Q: The target is a PRC-barrel domain-containing protein from a Bacillota bacterium.

Target sequence: MCLNKELKDKSEKPVALIRSKDLKDIKVINKDLIEIGEIEDIIVDYNHGVLAYAVVSIENILNEKLHIIPWQCFEFNPIENAFELKVEKDKLKKAPSFNKGEWPDFQDLKWQTDIHTYYAITPYWRVQGEHVG

Starting minibinder: SYREDLRLVRVILKRYREGGEEKYALVIVKRKGVDISEEDFEEVAERVMAHLVGSEIFEDADAIRVIRPSGEVREYSKEEAREIARRVRQ

Backbone model:
């Protein structure tokens, strides 16, 4: 199950900035702090002004299989300097994956909806009512 | 504690092939830049291994590998890891 980062958590978070190029190769860890992969790319929805997905290499050695995972499934762990993926391993094993160089069509709304359904996340374009400047 | 031990070592899930089958190892290795003796590393690695044996991800793993500061790699079967965990927890 993917942890849903809906706006129900009203706690304010401090400003946290990182250059997009510095997100590449950051480790992805699970709830037990085990490194299970790394960030390969970040997909931005430029109309909504948000990070939509992280592209993750779960099987580092092969680097052949990539997963597109909603950004809401990640939480930064500053102690580990890593992103914690809030998805259970069995769910990730069955997740859609693709080979490097065979990217899905980003303009296809159906697969984007299917991805959010798979991870049990309300699509970000239906949760946020306003653009943030 | 486990979190304190992870300041000294990393735990990495690695996929490999054996006999045409995909398998997974949990790899314990010293963090880059950490200065730790072989003896202290062994103690930390065994405590970390004991924690991993109790984790859900261990059930899906096929082996644990420990990379010593010397570079030597030791592989443990899940049963060997369980034996170490029992000893460490006494």
């Amino acid at each position: 199950m993917c942890l849903n980062k809906e706006l129900k958590d009203k706690s304010e978070k401090p400003v946290a900035l990182i250059r997009s190029k510095d997100l590449k190769d950051i480790k992805v860890i699970n709830k037990d702090l085990i490194e299970i992969g790394e960030i390969e790319d970040i997909i931005v929805d430029y109309n909504h002004g948000v990070l939509a997905y992280a592209v993750v290499s779960i099987e580092n050695i092969l680097n052949e299989k990539l997963h597109i995972i909603p950004w809401q499934c990640f939480e930064f762990n500053p102690i580990e300097n890593a992103f914690e993926l809030k998805v259970e391993k069995d769910k990730l094993k069955k997740a859609p994956s693709f080979n490097k160089g065979e990217w899905p069509d980003f303009q296809d709304l159906k697969w984007q909806t299917d991805i959010h359904t798979y991870y049990a996340i309300t699509p970000y374009w239906r949760v946020q009512g306003e653009h943030v400047g | 504690s486990y979190r304190e031990d992870l300041r000294l070592v990393r735990v990495i899930l690695k996929r490999y092939r054996e006999g045409g089958e995909e398998k997974y190892a949990l790899v314990i290795v010293k963090r880059k830049g950490v200065d730790i003796s072989e003896e202290d590393f062994e103690e930390v690695a065994e405590r970390v291994m004991a924690h991993l044996v109790g984790s859900e991800i261990f059930e899906d793993a096929d082996a644990i590998r420990v990379i010593r500061p010397s570079g030597e790699v030791r592989e443990y079967s899940k049963e060997e890891a369980r034996e170490i965990a029992r000893r460490v927890r006494q």

A: All structures and binding effects here are computed, not measured.

Q: In the binder, strand residue Arg15 packs and forms a salt bridge with target Glu59, while helical Glu56 pairs with target Lys31. What do p.Arg15Lys and p.Glu56Arg do together?

A: They are predicted to impair binding, and no reliable pose emerges. Shortening one salt-bridge partner or reversing the other's charge could be responsible.

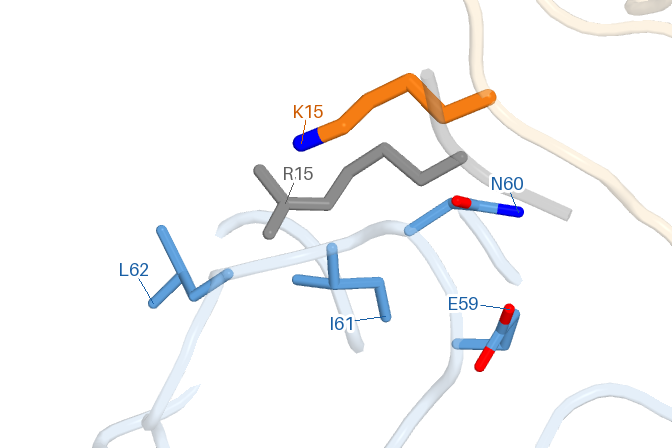
The p.Arg15Lys site near target Glu59 to Leu62, with the old side chain gray, the new one orange and target residues blue. Only one of the repeated predictions is pictured each time, with dashes for its possible hydrogen bonds; the text counts only contacts that most of the models share.

Q: Binder Asp60, on the third helix, pairs with target Lys89 and Lys93 and lies near target Asp90. What about p.Asp60Lys?

A: Predicted binding is weaker, with the binder's placement uncertain. A positive charge facing two lysines probably turns attraction into repulsion.

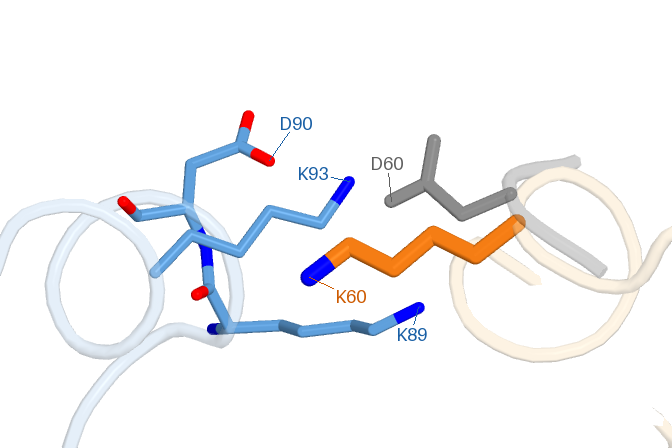
Substitution p.Asp60Lys with target Lys89, Asp90 and Lys93.

Q: On that helix, Ile57 rests against target Ile34. How does p.Ile57Asp fare?

A: It is predicted to improve binding and becomes the parent. Asp57 still touches target Ile34 and adds a hydrogen bond to Asn30 and a salt bridge to Lys89. These polar contacts seem to outweigh the like charge of nearby target Asp32.

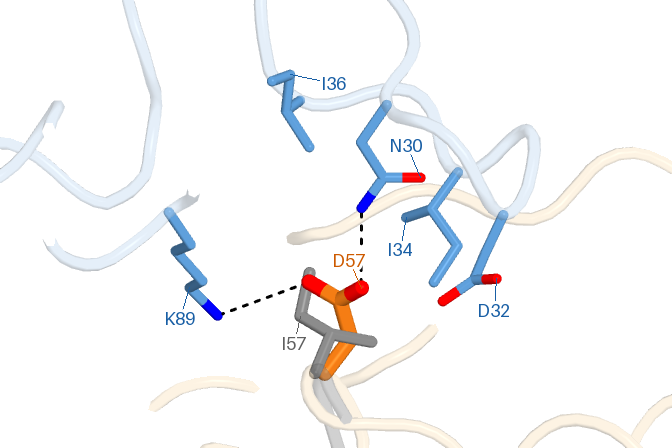
Substitution p.Ile57Asp with target Asn30, Asp32, Ile34 and Lys89.

Q: On the binder's second strand, Glu22 grazes target Leu62 and Tyr24 contacts target Asn60. What follows from p.Glu22Val with p.Tyr24Leu?

A: Predicted binding is stronger, and both carry forward. Both new side chains meet target Leu62, Leu24 keeps the Asn60 contact, and binder Arg15 gains hydrogen bonds to the backbone of target Ile58 and Glu59. Aliphatic groups plausibly suit the exposed leucine, though neither substitution can be credited alone.

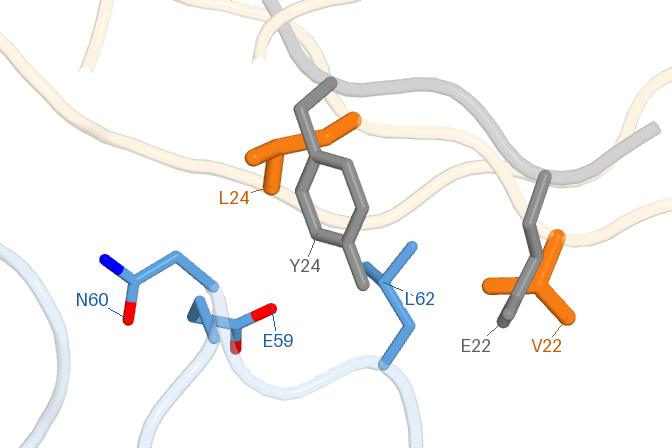
Substitutions p.Glu22Val and p.Tyr24Leu with target Glu59, Asn60 and Leu62.

Q: Binder Val11, in the first strand, lies against target Ile34 and bonds backbone to backbone with target Glu35. And p.Val11Tyr?

A: Predicted binding is far weaker, and no dependable pose is found. The large ring may not fit where the two strands pair.

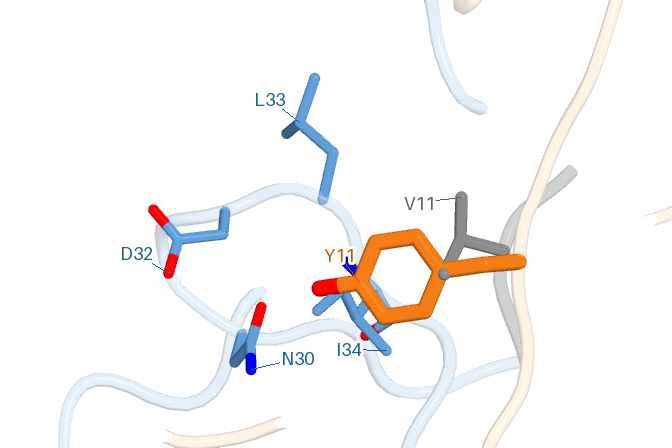
Substitution p.Val11Tyr with target Asn30, Asp32, Leu33 and Ile34.

Q: Binder Glu56 now touches target Lys89, near Asp90. Binder Asp57 bonds to target Asn30 and touches Ile34. What of p.Glu56Arg plus p.Asp57Glu?

A: The pair is predicted to impair binding. Arg56 forms a salt bridge with target Asp90 and Glu57 keeps both contacts, but binder Leu26 leaves target Ile34 and binder Asp60 loses target Lys93. The longer side chains may shift the helix.

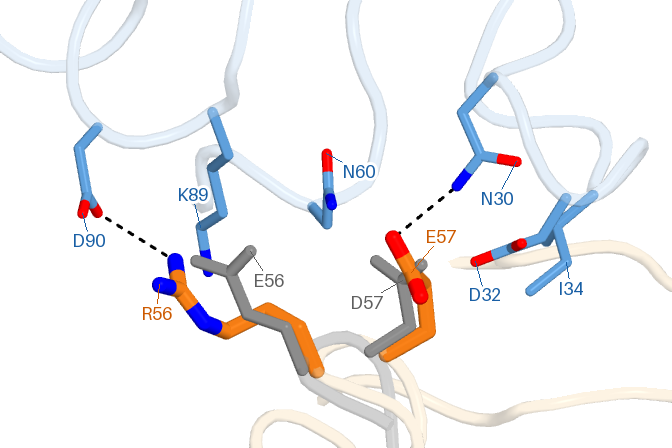
Substitutions p.Glu56Arg and p.Asp57Glu with target Asn30, Ile34, Lys89 and Asp90.

Q: Binder Arg31, in a loop, pairs with target Glu80. Suppose p.Arg31Asn accompanies p.Asp57Lys, at the Asn30-bonding position?

A: Predicted binding falls sharply. Asn31 has no lasting target contact, and Lys57 retains target Ile34 but not Asn30. Losing two polar links probably costs more than escaping target Asp32's repulsion gains.

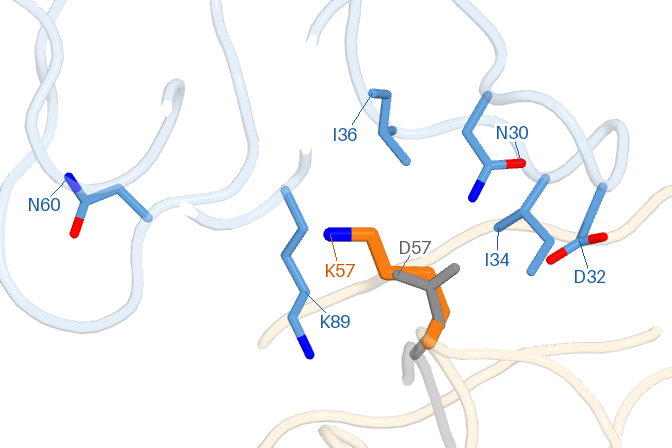
Substitution p.Asp57Lys with target Asn30, Asp32, Ile34 and Lys89.

Q: Lys14, in the binder's first strand, only brushes target Glu59. What does p.Lys14Asp do?

A: It is predicted to impair binding greatly. Asp14 scarcely reaches target Ile61, binder Leu13 loses target Asn60, and binder Arg15 loses hydrogen bonds to target Ile58 and Glu59. Lysine may help position this acidic loop, which aspartate could repel.

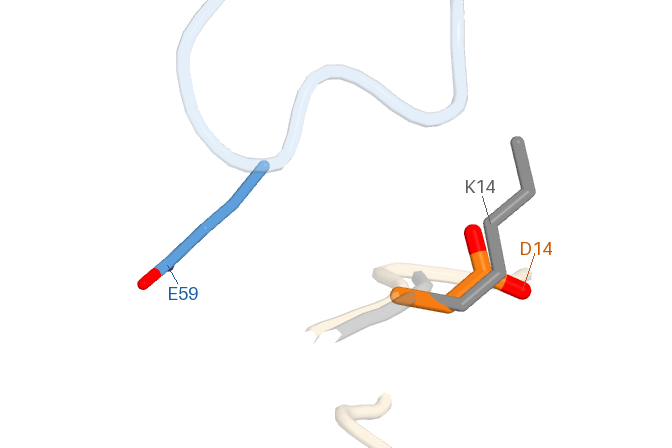
Substitution p.Lys14Asp with target Glu59.

Q: Binder Val22 contacts target Leu62, and binder Asp57 bonds to target Asn30. What if p.Val22Glu and p.Asp57Ile restore the starting residues?

A: Predicted binding is much weaker. Glu22 makes no stable contact, and Ile57 touches only target Ile34. Giving up both a hydrophobic contact and a hydrogen bond is the likely cost, in unknown shares.

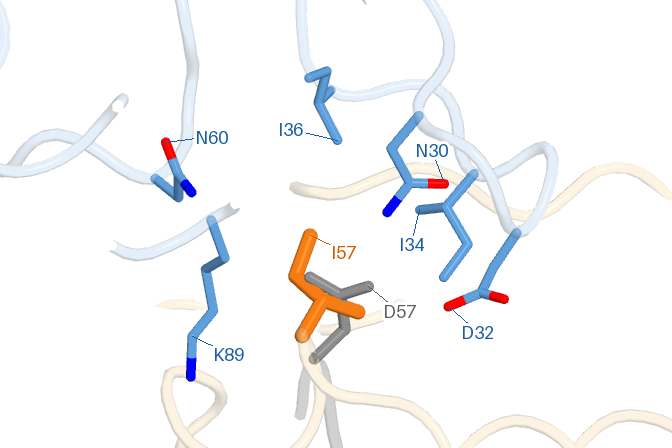
Substitution p.Asp57Ile with target Asn30, Asp32, Ile34 and Lys89.

Q: How about p.Glu56Met, at the binder position touching target Lys89 beside Asp90?

A: Predicted binding is essentially unchanged, so the parent stays. Met56 hardly touches target Lys89, and binder Asp60 loses target Lys93. Relief from Asp90's like charge may offset those losses.

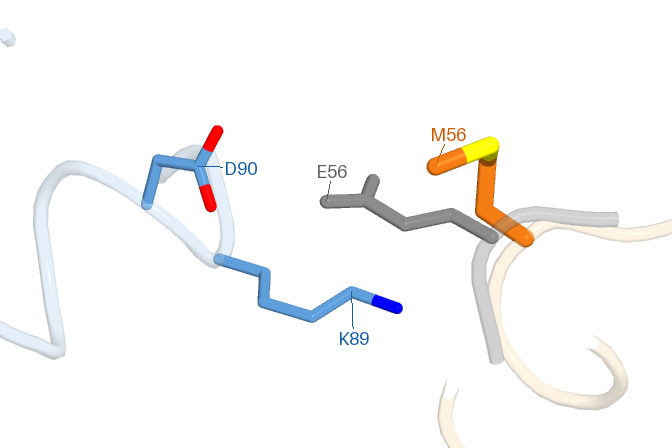
Substitution p.Glu56Met with target Lys89 and Asp90.

Q: Binder Leu24 sits against target Asn60 and Leu62. What happens with p.Leu24Trp?

A: A large loss of binding is predicted. Trp24 holds no persistent target contact, and binder Leu13 loses target Ile34 and Asn60. The indole is probably too bulky to settle against this loop.

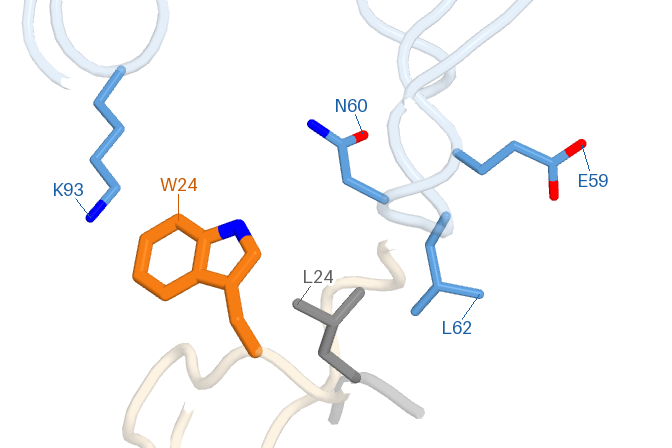
Substitution p.Leu24Trp with target Glu59, Asn60 and Leu62.

Q: Back at binder Lys14, lightly touching target Glu59, what does p.Lys14Tyr give?

A: Weaker predicted binding. Tyr14 reaches target Asn60, but binder Leu13 and Arg15 lose the same contacts as with aspartate. That suggests lysine's absence matters even without an added negative charge.

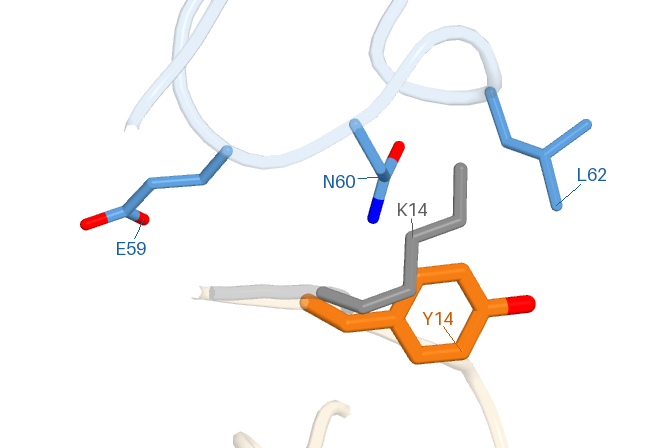
Substitution p.Lys14Tyr with target Glu59, Asn60 and Leu62.

Q: And p.Lys14Trp, at that same site, with p.Asp60Glu, where the binder pairs with target Lys89 and Lys93?

A: Together they are predicted to impair binding. Glu60 keeps both salt bridges and Trp14 touches target Ile61, yet binder Leu13 and Arg15 shed those contacts again. This points to position 14, although the two effects are not separated.

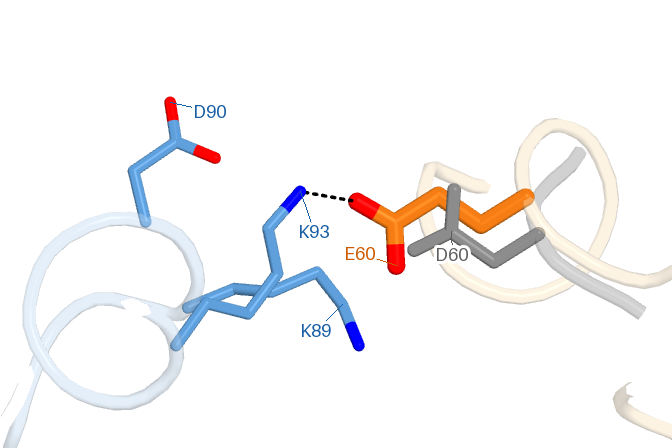
Substitution p.Asp60Glu with target Lys89, Asp90 and Lys93.

Q: Binder Leu26, on the second strand, and Leu52, on the second helix, both contact target Ile34. What about p.Leu26Phe with p.Leu52Asp?

A: Predicted binding drops steeply, leaving no trustworthy pose. Added bulk, a charge in a hydrophobic cluster, or both could disrupt the packing around target Ile34.

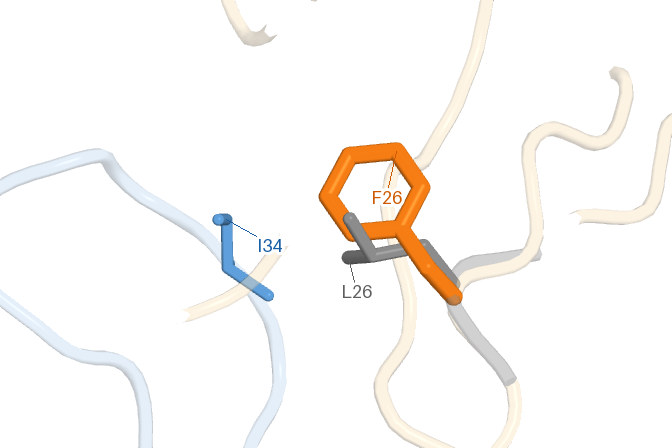
Substitution p.Leu26Phe with target Ile34.

Q: Leu6, on the binder's first helix, touches target Leu33. What is the effect of p.Leu6Met?

A: It is predicted to improve binding and joins the parent. Met6 still meets target Leu33, while binder Leu26 loses target Ile34 and binder Asp60 loses target Lys93. Flexible methionine may fit better, but the contacts do not explain the gain.

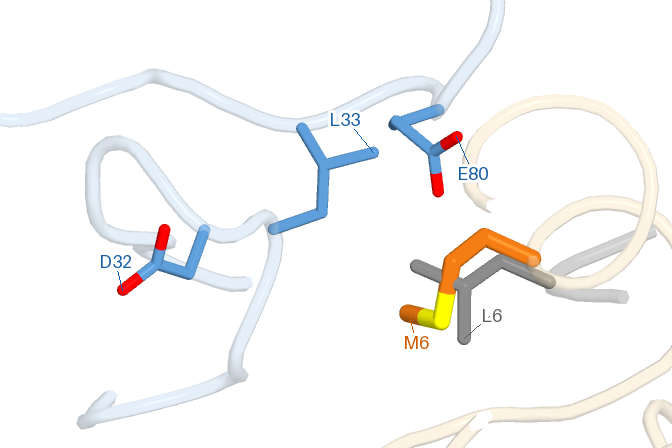
Substitution p.Leu6Met with target Asp32, Leu33 and Glu80.

Q: Lys23, on the binder's second strand, has no regular target contact. How does p.Lys23Trp compare?

A: Predicted binding is weaker. Trp23 also stays clear of the target, while binder Arg15 rearranges its hydrogen bonds along target Ile58 to Asn60. Any effect is presumably indirect.

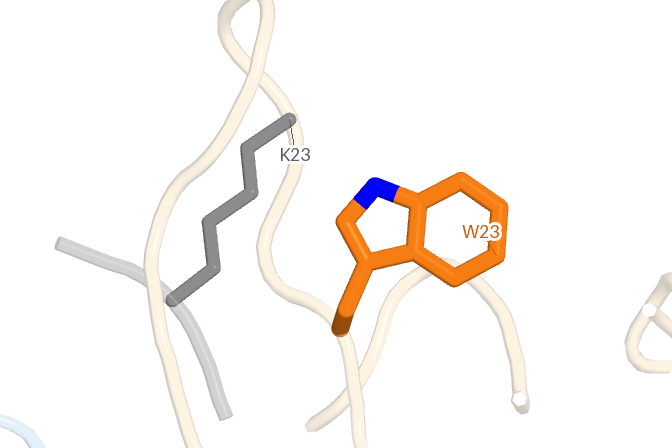
Substitution p.Lys23Trp, with no target residue near enough to draw.

Q: Which design is best overall?

A: The one carrying p.Leu6Met, p.Glu22Val, p.Tyr24Leu and p.Ile57Asp. Its modelled interface is confident, and its predicted binding is far stronger than the starting design's.

Final sequence: SYREDMRLVRVILKRYREGGEVKLALVIVKRKGVDISEEDFEEVAERVMAHLVGSEDFEDADAIRVIRPSGEVREYSKEEAREIARRVRQ

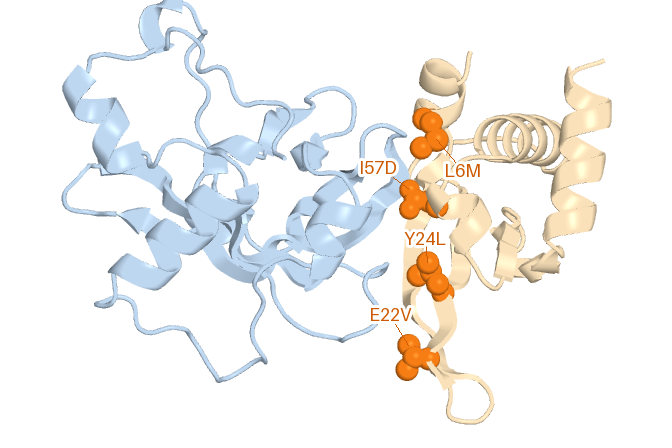
The final complex, with the target pale blue, the binder pale orange and side chains differing from the start as orange spheres.

Q: What does this target want from a binder?

A: The predictions favor a strand whose Val11 and Leu13 pair with the backbone of target Glu35. Those residues and binder Leu52 give target Ile34 aliphatic neighbors, while binder Met6 covers target Leu33.

Along the target's loop from Glu59 to Glu64, they favor basic side chains: binder Lys14 and Arg15 pair with Glu59, and Arg17 with Glu64. Modest hydrophobic residues at binder positions 22 and 24 suit this loop, with Leu24 against target Asn60 and Leu62.

Elsewhere, the favored design uses Asp57 to bond with target Asn30 and Asn60, an acid at position 60 facing target Lys89, and Arg10 and Arg31 to pair with target Glu35 and Glu80. Binder position 56 tolerates methionine.

The predictions argue against large aromatics at binder positions 11, 23 and 24, acidic or aromatic replacements for Lys14, lysine at position 60, and combining extra bulk with charge around target Ile34.